Researcher: A histidine on a loop of the target sits between two helices of the starting minibinder. The target is a HicA family addiction module toxin from the Parcubacteria group.

Target sequence: MSNDIKHKDLYLKLGNIKRAEEWLKAAETLNLRICGGGKHPYTIRDPKKPDDNGKGSLIAVIQTTLHKTINQKIFKEILKFGIPEEDIWRALDLL

Starting binder: MKKFKTIEDLFWEFLDENEEAFQAFLARAKAEGITDEEIDEILKKKFYEWLEKNGLLEWYRAQ

Backbone model:
């Protein structure tokens, strides 16, 4: 369980995010770059590296089938990138 | 595998190492109506099997 999450109740309920589009909307609100789709999972990427589609720009993979643990991983990867926790919750429309 | 990691870190390594199988399992389980709680129980069991296969289970229990 993460030590640094302030809203632990929301973190534990991340299984309620069922569709990739909820993450894509959040990524747009956070001004993060979105790649992929079609036959490939969506990815969230560093907007300051617009030409890098490799590992160097990757923040998170939005897996095709979502589950609580996957959503928790995505959340933590965005947090590790440096986005304040509260901004992530607001982008998900959960604050 | 590097130094000692949190349980959460190890679980995400387990998922990453088995990404394709995990996605196929999730898709089938949700289509069959298996609950998220049942899915979590199955994943916990598979995670412990993965820990044992990788020689990490005894180490994990000692932490």
């Amino acid at each position: 369980m993460s030590n640094d999450i302030k809203h632990k109740d929301l973190y534990l309920k991340l299984g309620n995010i069922k569709r990739a589009e909820e993450w894509l909307k959040a990524a747009e609100t956070l001004n993060l770059r979105i790649c992929g789709g079609g036959k490939h999972p969506y990815t969230i990427r560093d907007p300051k590296k617009p030409d890098d589609n490799g590992k160097g720009s990757l923040i998170a993979v939005i897996q095709t089938t979502l589950h609580k643990t996957i959503n928790q991983k995505i959340f933590k990867e965005i947090l590790k990138f440096g986005i304040p926790e509260e901004d992530i919750w607001r982008a998900l429309d959960l604050l | 595998m590097k130094k000692f990691k949190t349980i959460e870190d190890l679980f995400w390594e387990f998922l990453d190492e088995n990404e394709e199988a995990f996605q196929a399992f999730l898709a089938r389980a949700k289509a069959e109506g298996i609950t998220d709680e049942e899915i979590d129980e199955i994943l916990k069991k598979k995670f412990y099997e993965w820990l044992e296969k990788n020689g990490l289970l005894e180490w994990y229990r000692a932490q």

Modeller: That histidine is the target's H67, and its loop leads into a helix carrying T69, I70, K73 and K76. Every structure and outcome here is computed, with no experimental check. Each step mutates the binder and is compared with the reference, the best design so far.

Researcher: Would you keep the E8->M/D40->K variant or drop it?

Modeller: Drop it; predicted binding suffers badly. Binder E8 hydrogen-bonds to target Y11 and forms a salt bridge with K76, while binder D40 does likewise with target H67 and K68. The variant has no reliable placement. Removing both acids and putting a lysine near another lysine probably hurts, but the two effects can't be separated.

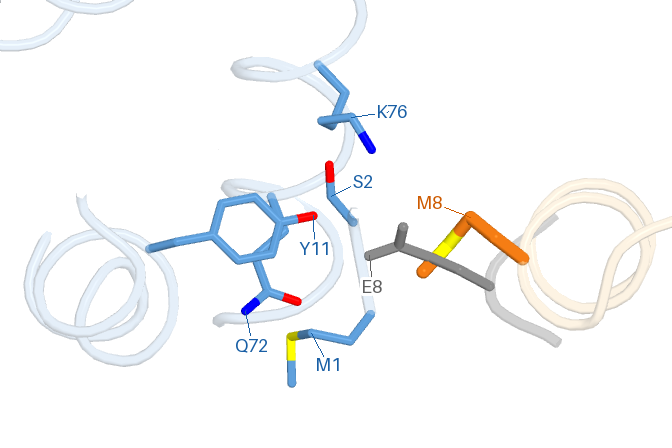
E8->M overlaid on the reference pose, with the old side chain gray, the new one orange, and target residues including Y11 and K76 blue. Each close-up shows one of several predicted models, with close polar atoms joined by dashes; the text goes by what most predictions agree on, which may be fewer bonds.

Researcher: Should I prioritize F22->Y/K30->V when choosing which binders to make?

Modeller: No, deprioritize it; predicted binding falls sharply. Binder F22 rests against target I70, and binder K30 against target T65, near the like charge of K18. The variant's pose is uncertain. Tyrosine's hydroxyl may fit poorly beside I70, or valine may be too short to reach T65.

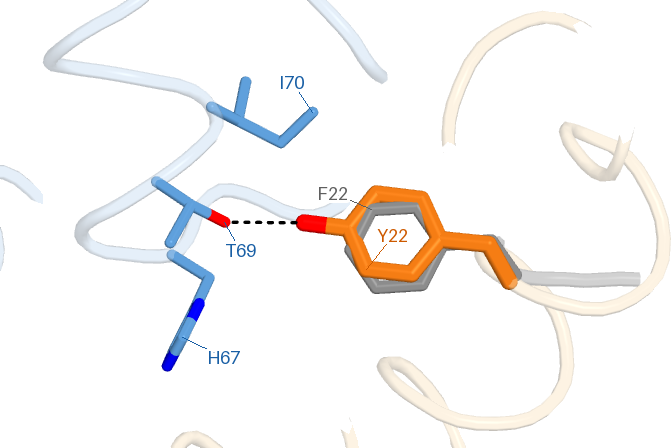
F22->Y beside target H67, T69 and I70.

Researcher: Is it true that A27->M/I39->L would leave binding unaffected?

Modeller: No, binding is expected to drop steeply. Binder A27 only grazes target T65, while binder I39 lies against target H67. No dependable complex emerges afterwards. Leucine's different branching might spoil the fit to the histidine, or methionine might crowd the loop.

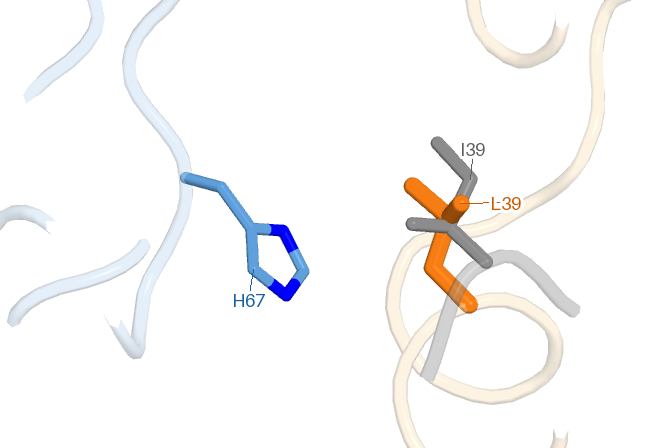
I39->L beside target H67.

Researcher: Hypothetically, would W12->M/L43->H make binding worse or better?

Modeller: Neither, as predicted, so the reference stays. Binder M12 lies against target K73 and K76 as the tryptophan does, suggesting that another nonpolar group can cover those lysines' hydrocarbon stems. Binder L43 skims target H67, whereas its replacement meets T69. Binder L15 also gains contact with target K73, but binder D16 comes near the like charge of target E77, so gains and costs may cancel.

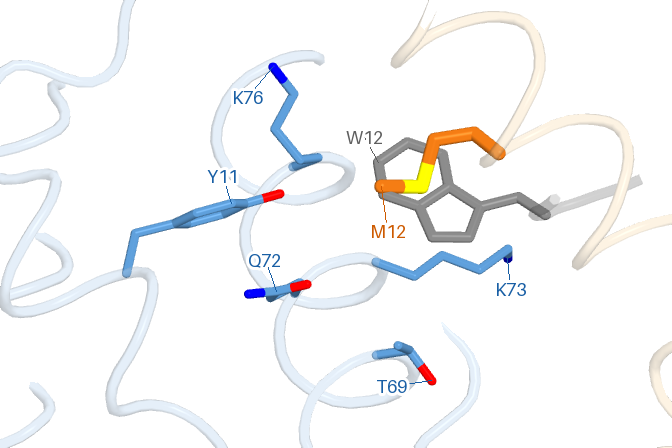
W12->M with target T69, Q72, K73 and K76.

Researcher: Would you keep or drop D40->S?

Modeller: Drop it; modelled binding suffers greatly. The binder's aspartate hydrogen-bonds to target H67 and pairs with K68, and with serine the binder can't be placed with confidence. A short, neutral hydroxyl probably lacks the reach and charge this spot needs.

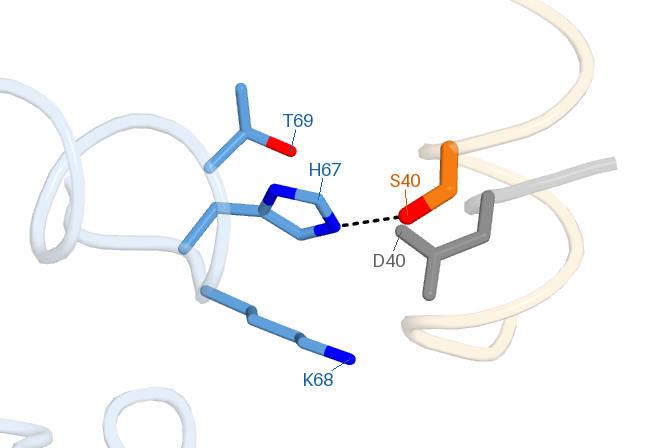
D40->S near target H67, K68 and T69.

Researcher: Does E19->S/Q23->D deserve priority?

Modeller: No; computed binding falls a long way. Binder E19 hydrogen-bonds to target Q63, and binder Q23 lies over target Q63 and T65, bonding to the latter's backbone. The new contacts are unresolved. Both replacements are shorter, and aspartate lacks glutamine's hydrogen-bond donor, so either could undo this polar network.

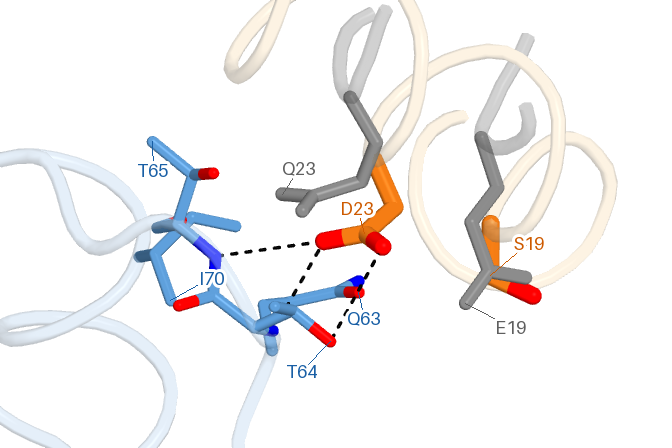
E19->S/Q23->D with target Q63, T64, T65 and I70.

Researcher: Is it true that D40->W would make no difference?

Modeller: No, predicted binding drops heavily, leaving no trustworthy pose. Tryptophan removes the carboxylate that serves target H67 and K68. Since a small replacement and a large one both fare poorly, the missing acid is a likelier cause than size alone.

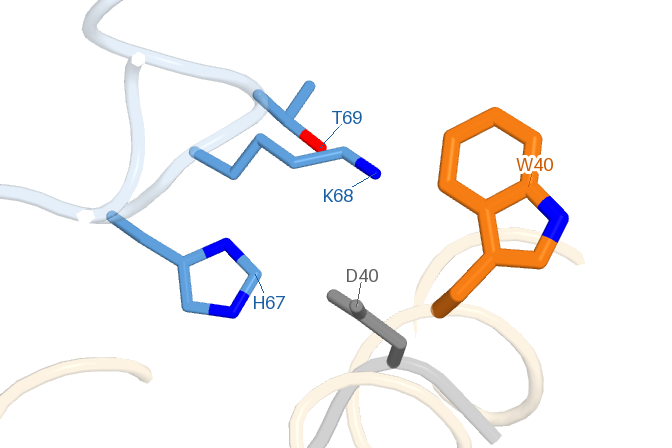
D40->W near target H67, K68 and T69.

Researcher: Would L51->M make this binder worse or better?

Modeller: Better, by prediction, and it becomes the reference. Position 51 is in the binder's second helix, and neither leucine nor methionine there keeps a steady contact with the target. The contacts don't explain the gain.

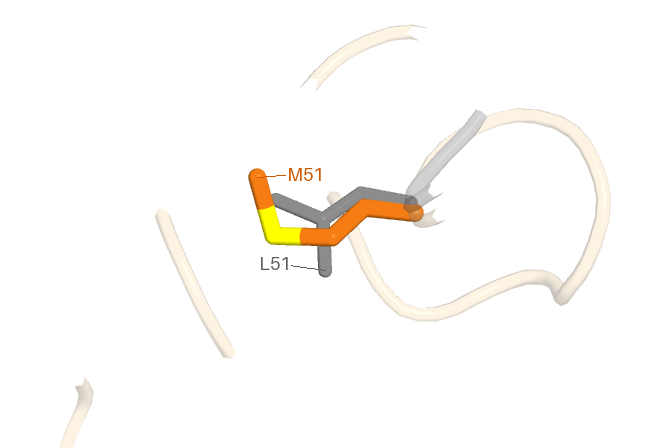
L51->M, with no target residue close enough to be drawn.

Researcher: With M51 carried forward, would you keep L15->H/K30->A?

Modeller: Drop it; expected binding suffers severely. Binder L15 sits on target T69, whereas the histidine meets I70 and K73. Alanine at binder position 30 removes a like charge near target K18 but hardly reaches T65, and binder D36 loses its packing against target H67. A more polar residue at 15 or a looser hold on the loop could be responsible.

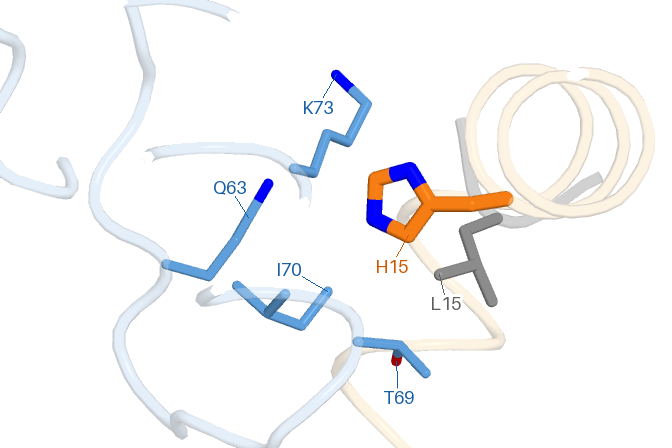
L15->H among target Q63, T69, I70 and K73.

Researcher: Should I put T6->W/D40->T high on my list?

Modeller: No, move it down; predicted binding falls sharply. Binder T6 is in a loop with no lasting target contact, while binder D40 hydrogen-bonds to target H67 in this reference. The variant finds no convincing position. The earlier mutations at 40 suggest that losing aspartate is enough, though the tryptophan may contribute.

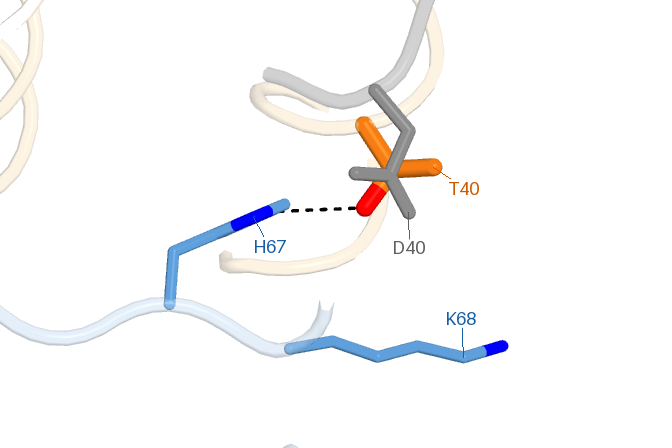
D40->T beside target H67 and K68.

Researcher: Would L26->T leave binding as it is?

Modeller: No, modelled binding drops greatly. Binder L26 nestles against target T65 and H67, and with threonine the arrangement becomes uncertain. A shorter, more polar side chain probably can't provide the same nonpolar cover for the loop.

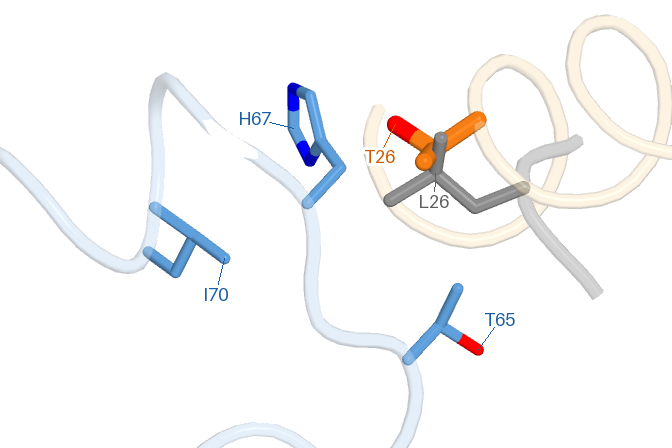
L26->T facing target T65, H67 and I70.

Researcher: Hypothetically, is F11->S worse or better for binding?

Modeller: Worse in the prediction, though less drastically than L26->T. Binder F11 presses on target T69, which serine only brushes. The binder's W12 loses its packing on target Q72, and its D36 and I39 lose theirs on target H67. Binder L43 now meets H67 and binder K30 bonds to the backbone of target L66, apparently without compensating. The ring may help seat the whole interface.

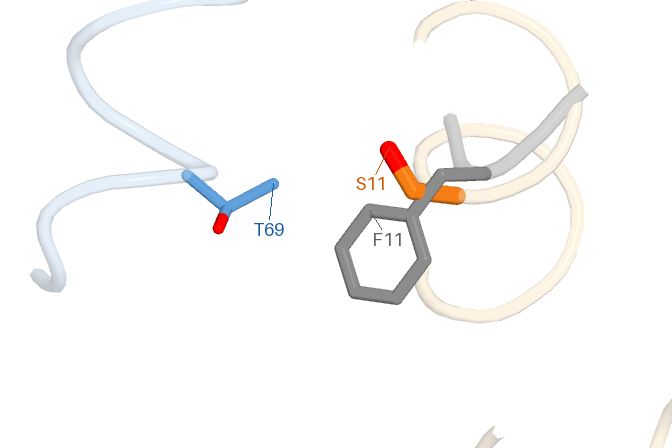
F11->S next to target T69.

Researcher: Is W12->Q one to keep or drop?

Modeller: Drop it; computed binding suffers badly. In this reference, binder W12 hydrogen-bonds to target T69 and spreads across Q72, K73 and K76. Glutamine gives no credible pose. It can form hydrogen bonds and is about the size of the methionine tolerated alongside L43->H, so nonpolar surface seems to be what it lacks.

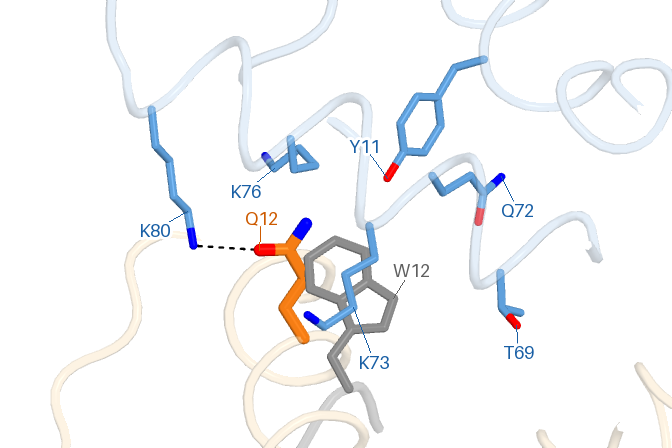
W12->Q with target T69, Q72, K73 and K76.

Researcher: Should I prioritize E8->S/K30->E?

Modeller: No; predicted binding falls steeply. Glutamate at binder position 30 might seem a better neighbour for target K18, but the geometry is too uncertain to show any pairing. Serine meanwhile removes the acid that engages target Y11 and K76. That loss could mask a benefit at 30, or both mutations could hurt.

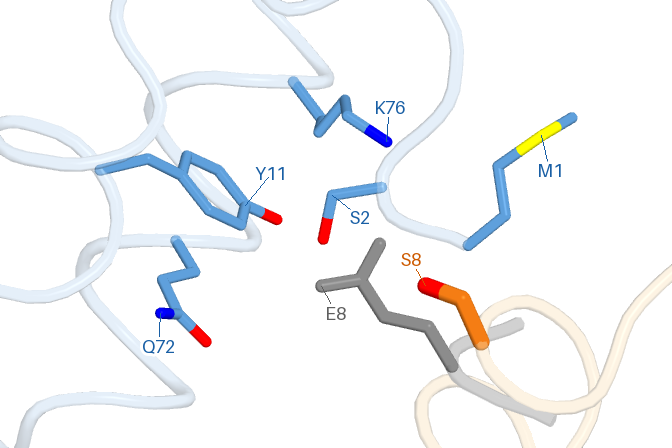
E8->S overlaid on the reference pose, near target S2, Y11 and K76.

Researcher: Is it true that binding would be unaffected by F11->Y/L43->N?

Modeller: No, a large drop is predicted, with no clear bound arrangement. Binder F11 leans on target T69, and binder L43 lightly touches target H67. Both mutations add polar groups, which may be costly to bury without partners, but neither can be singled out.

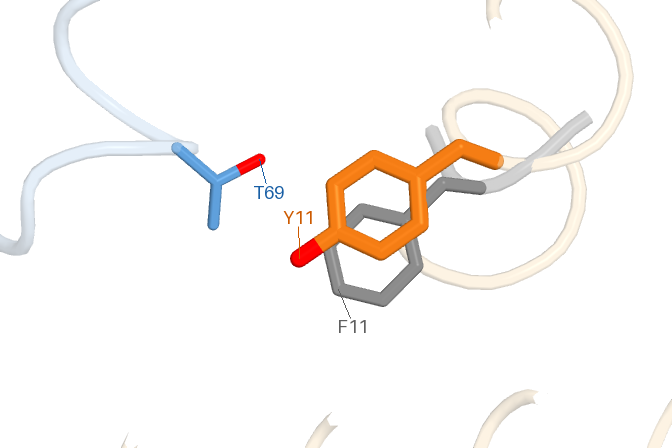
F11->Y overlaid on the reference pose, next to target T69.

Researcher: Would E8->A make binding worse or better?

Modeller: Far worse, as modelled. Binder E8 lies against target Y11, hydrogen-bonds to it and pairs with K76. Alanine can supply neither polar interaction, and the binder's position becomes doubtful. This isolates position 8, and suggests that losing the glutamate also matters in the earlier pairs that remove it.

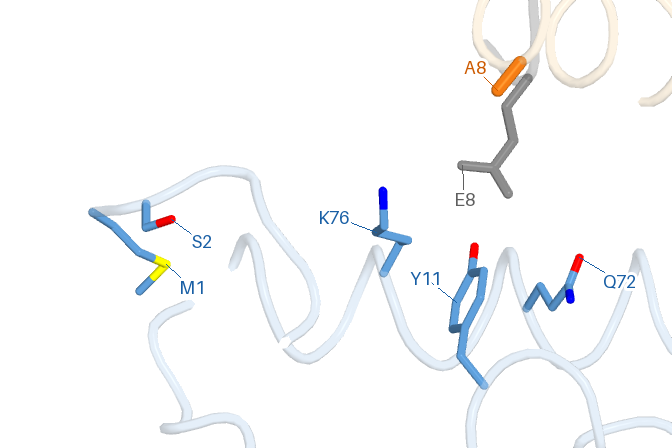
E8->A near target S2, Y11 and K76.

Researcher: Would you keep the F22->V variant or drop it?

Modeller: Keep it; predicted binding improves, and V22 joins M51 in the reference. Binder F22 touches target I70, while valine has no consistent target contact. Instead, binder L26 reaches I70, binder L15 meets target K73, and binder K30 hydrogen-bonds to target H67. The binder's E8 and W12 lose packing against target Y11 and K76 respectively. Removing bulk may let neighbours settle closer, which is also compatible with the poor showing of the tyrosine variant.

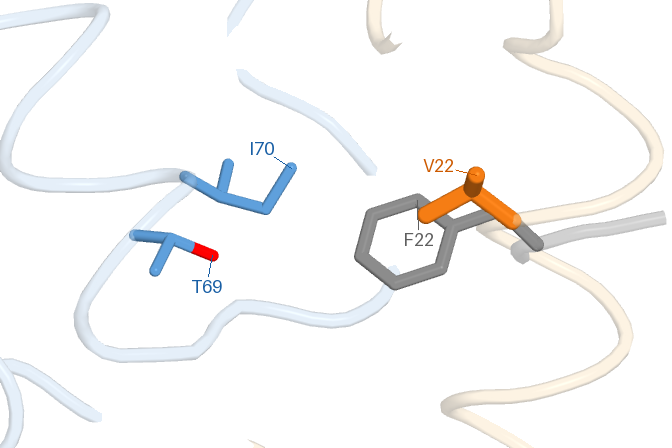
F22->V beside target T69 and I70.

Researcher: Is Q23->L worth prioritizing?

Modeller: No; expected binding falls sharply. Binder Q23 hydrogen-bonds to the backbone of target T64 and T65, whereas leucine retains only the packing against Q63. The binder's L15, E19 and L26 also lose packing against target K73, Q63 and T65 respectively. The amide probably anchors the helix to the loop in a way that a hydrocarbon cannot.

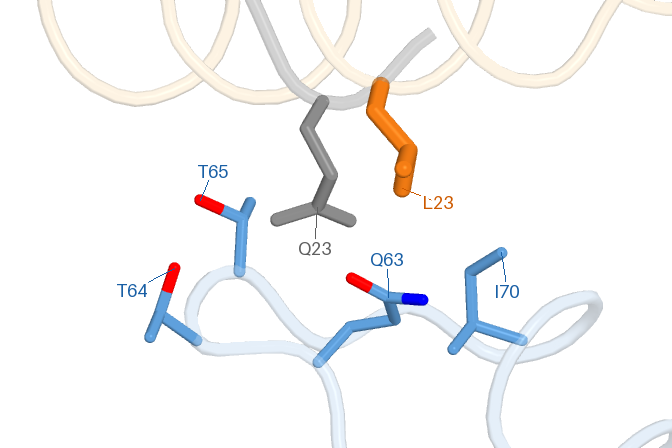
Q23->L with target Q63, T64, T65 and I70.

Researcher: Is it true that W12->F/A27->R would leave binding unaffected?

Modeller: No, binding is predicted to rise, and both mutations enter the reference. Binder F12 keeps the tryptophan's contacts with target Q72 and K73 and adds K76. Binder R27, like the alanine, only grazes target T65. The binder's E8 and L15 regain packing on target Y11 and T69 respectively, and its Q23 gains a hydrogen bond to target T64, while its K30 lets go of target H67. The smaller ring may fit the lysine stems better, but neither mutation appears alone, so the credit stays with the pair.

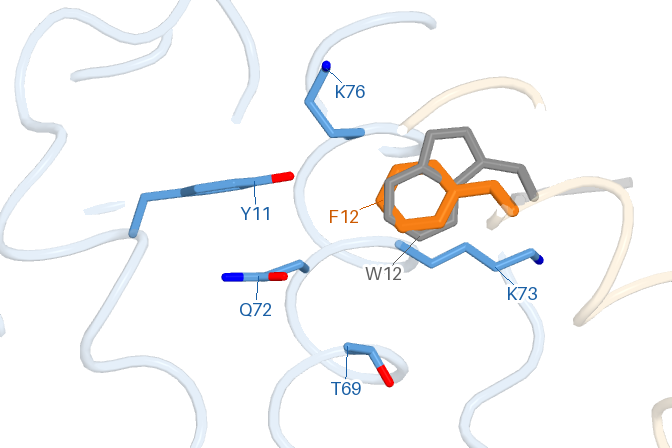
W12->F with target T69, Q72, K73 and K76.

Researcher: Which design is best overall?

Modeller: The one carrying W12->F/F22->V/A27->R/L51->M, which is predicted to bind far better than the start and has a confidently modelled interface.

Its sequence: MKKFKTIEDLFFEFLDENEEAVQAFLRRAKAEGITDEEIDEILKKKFYEWMEKNGLLEWYRAQ

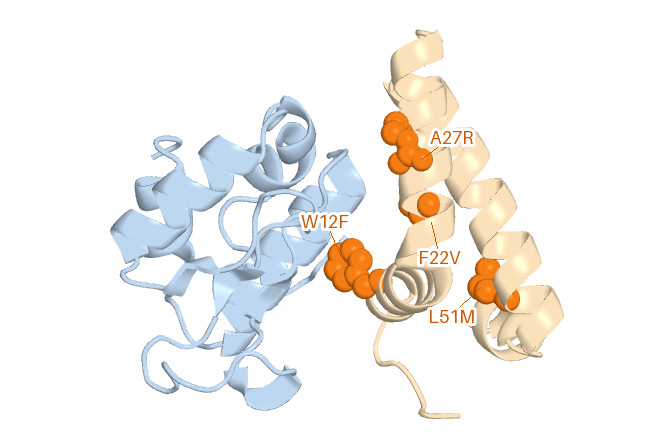
The whole final complex, with the target pale blue, the binder pale orange and the side chains that differ from the start as orange spheres.

Researcher: What does this target want from a binder?

Modeller: The predictions favor acids facing its lysines and nearby hydrogen-bond partners, above all binder E8 for target Y11 and K76, and binder D40 for target H67 and K68. The binder's D16 and D36 also pair with target K73 and K18 respectively, though no step tests them. Along the target's loop, they favor glutamine at binder position 23 to bond to the backbone, with binder E19 engaging target Q63.

Between these polar anchors, they favor nonpolar side chains: binder F11 on target T69, binder L26 on target T65 and H67, and a sizeable hydrophobic residue such as phenylalanine at binder position 12, across the stems of target K73 and K76. Binder L15 and I39 fit that pattern, although their evidence comes from paired mutations. Valine is preferred to phenylalanine at 22 and methionine to leucine at 51, even without steady target contact.

The predictions argue against removing the acids at binder positions 8 and 40, trading the amide at 23 for a hydrocarbon, or putting smaller polar residues at 11, 12 or 26.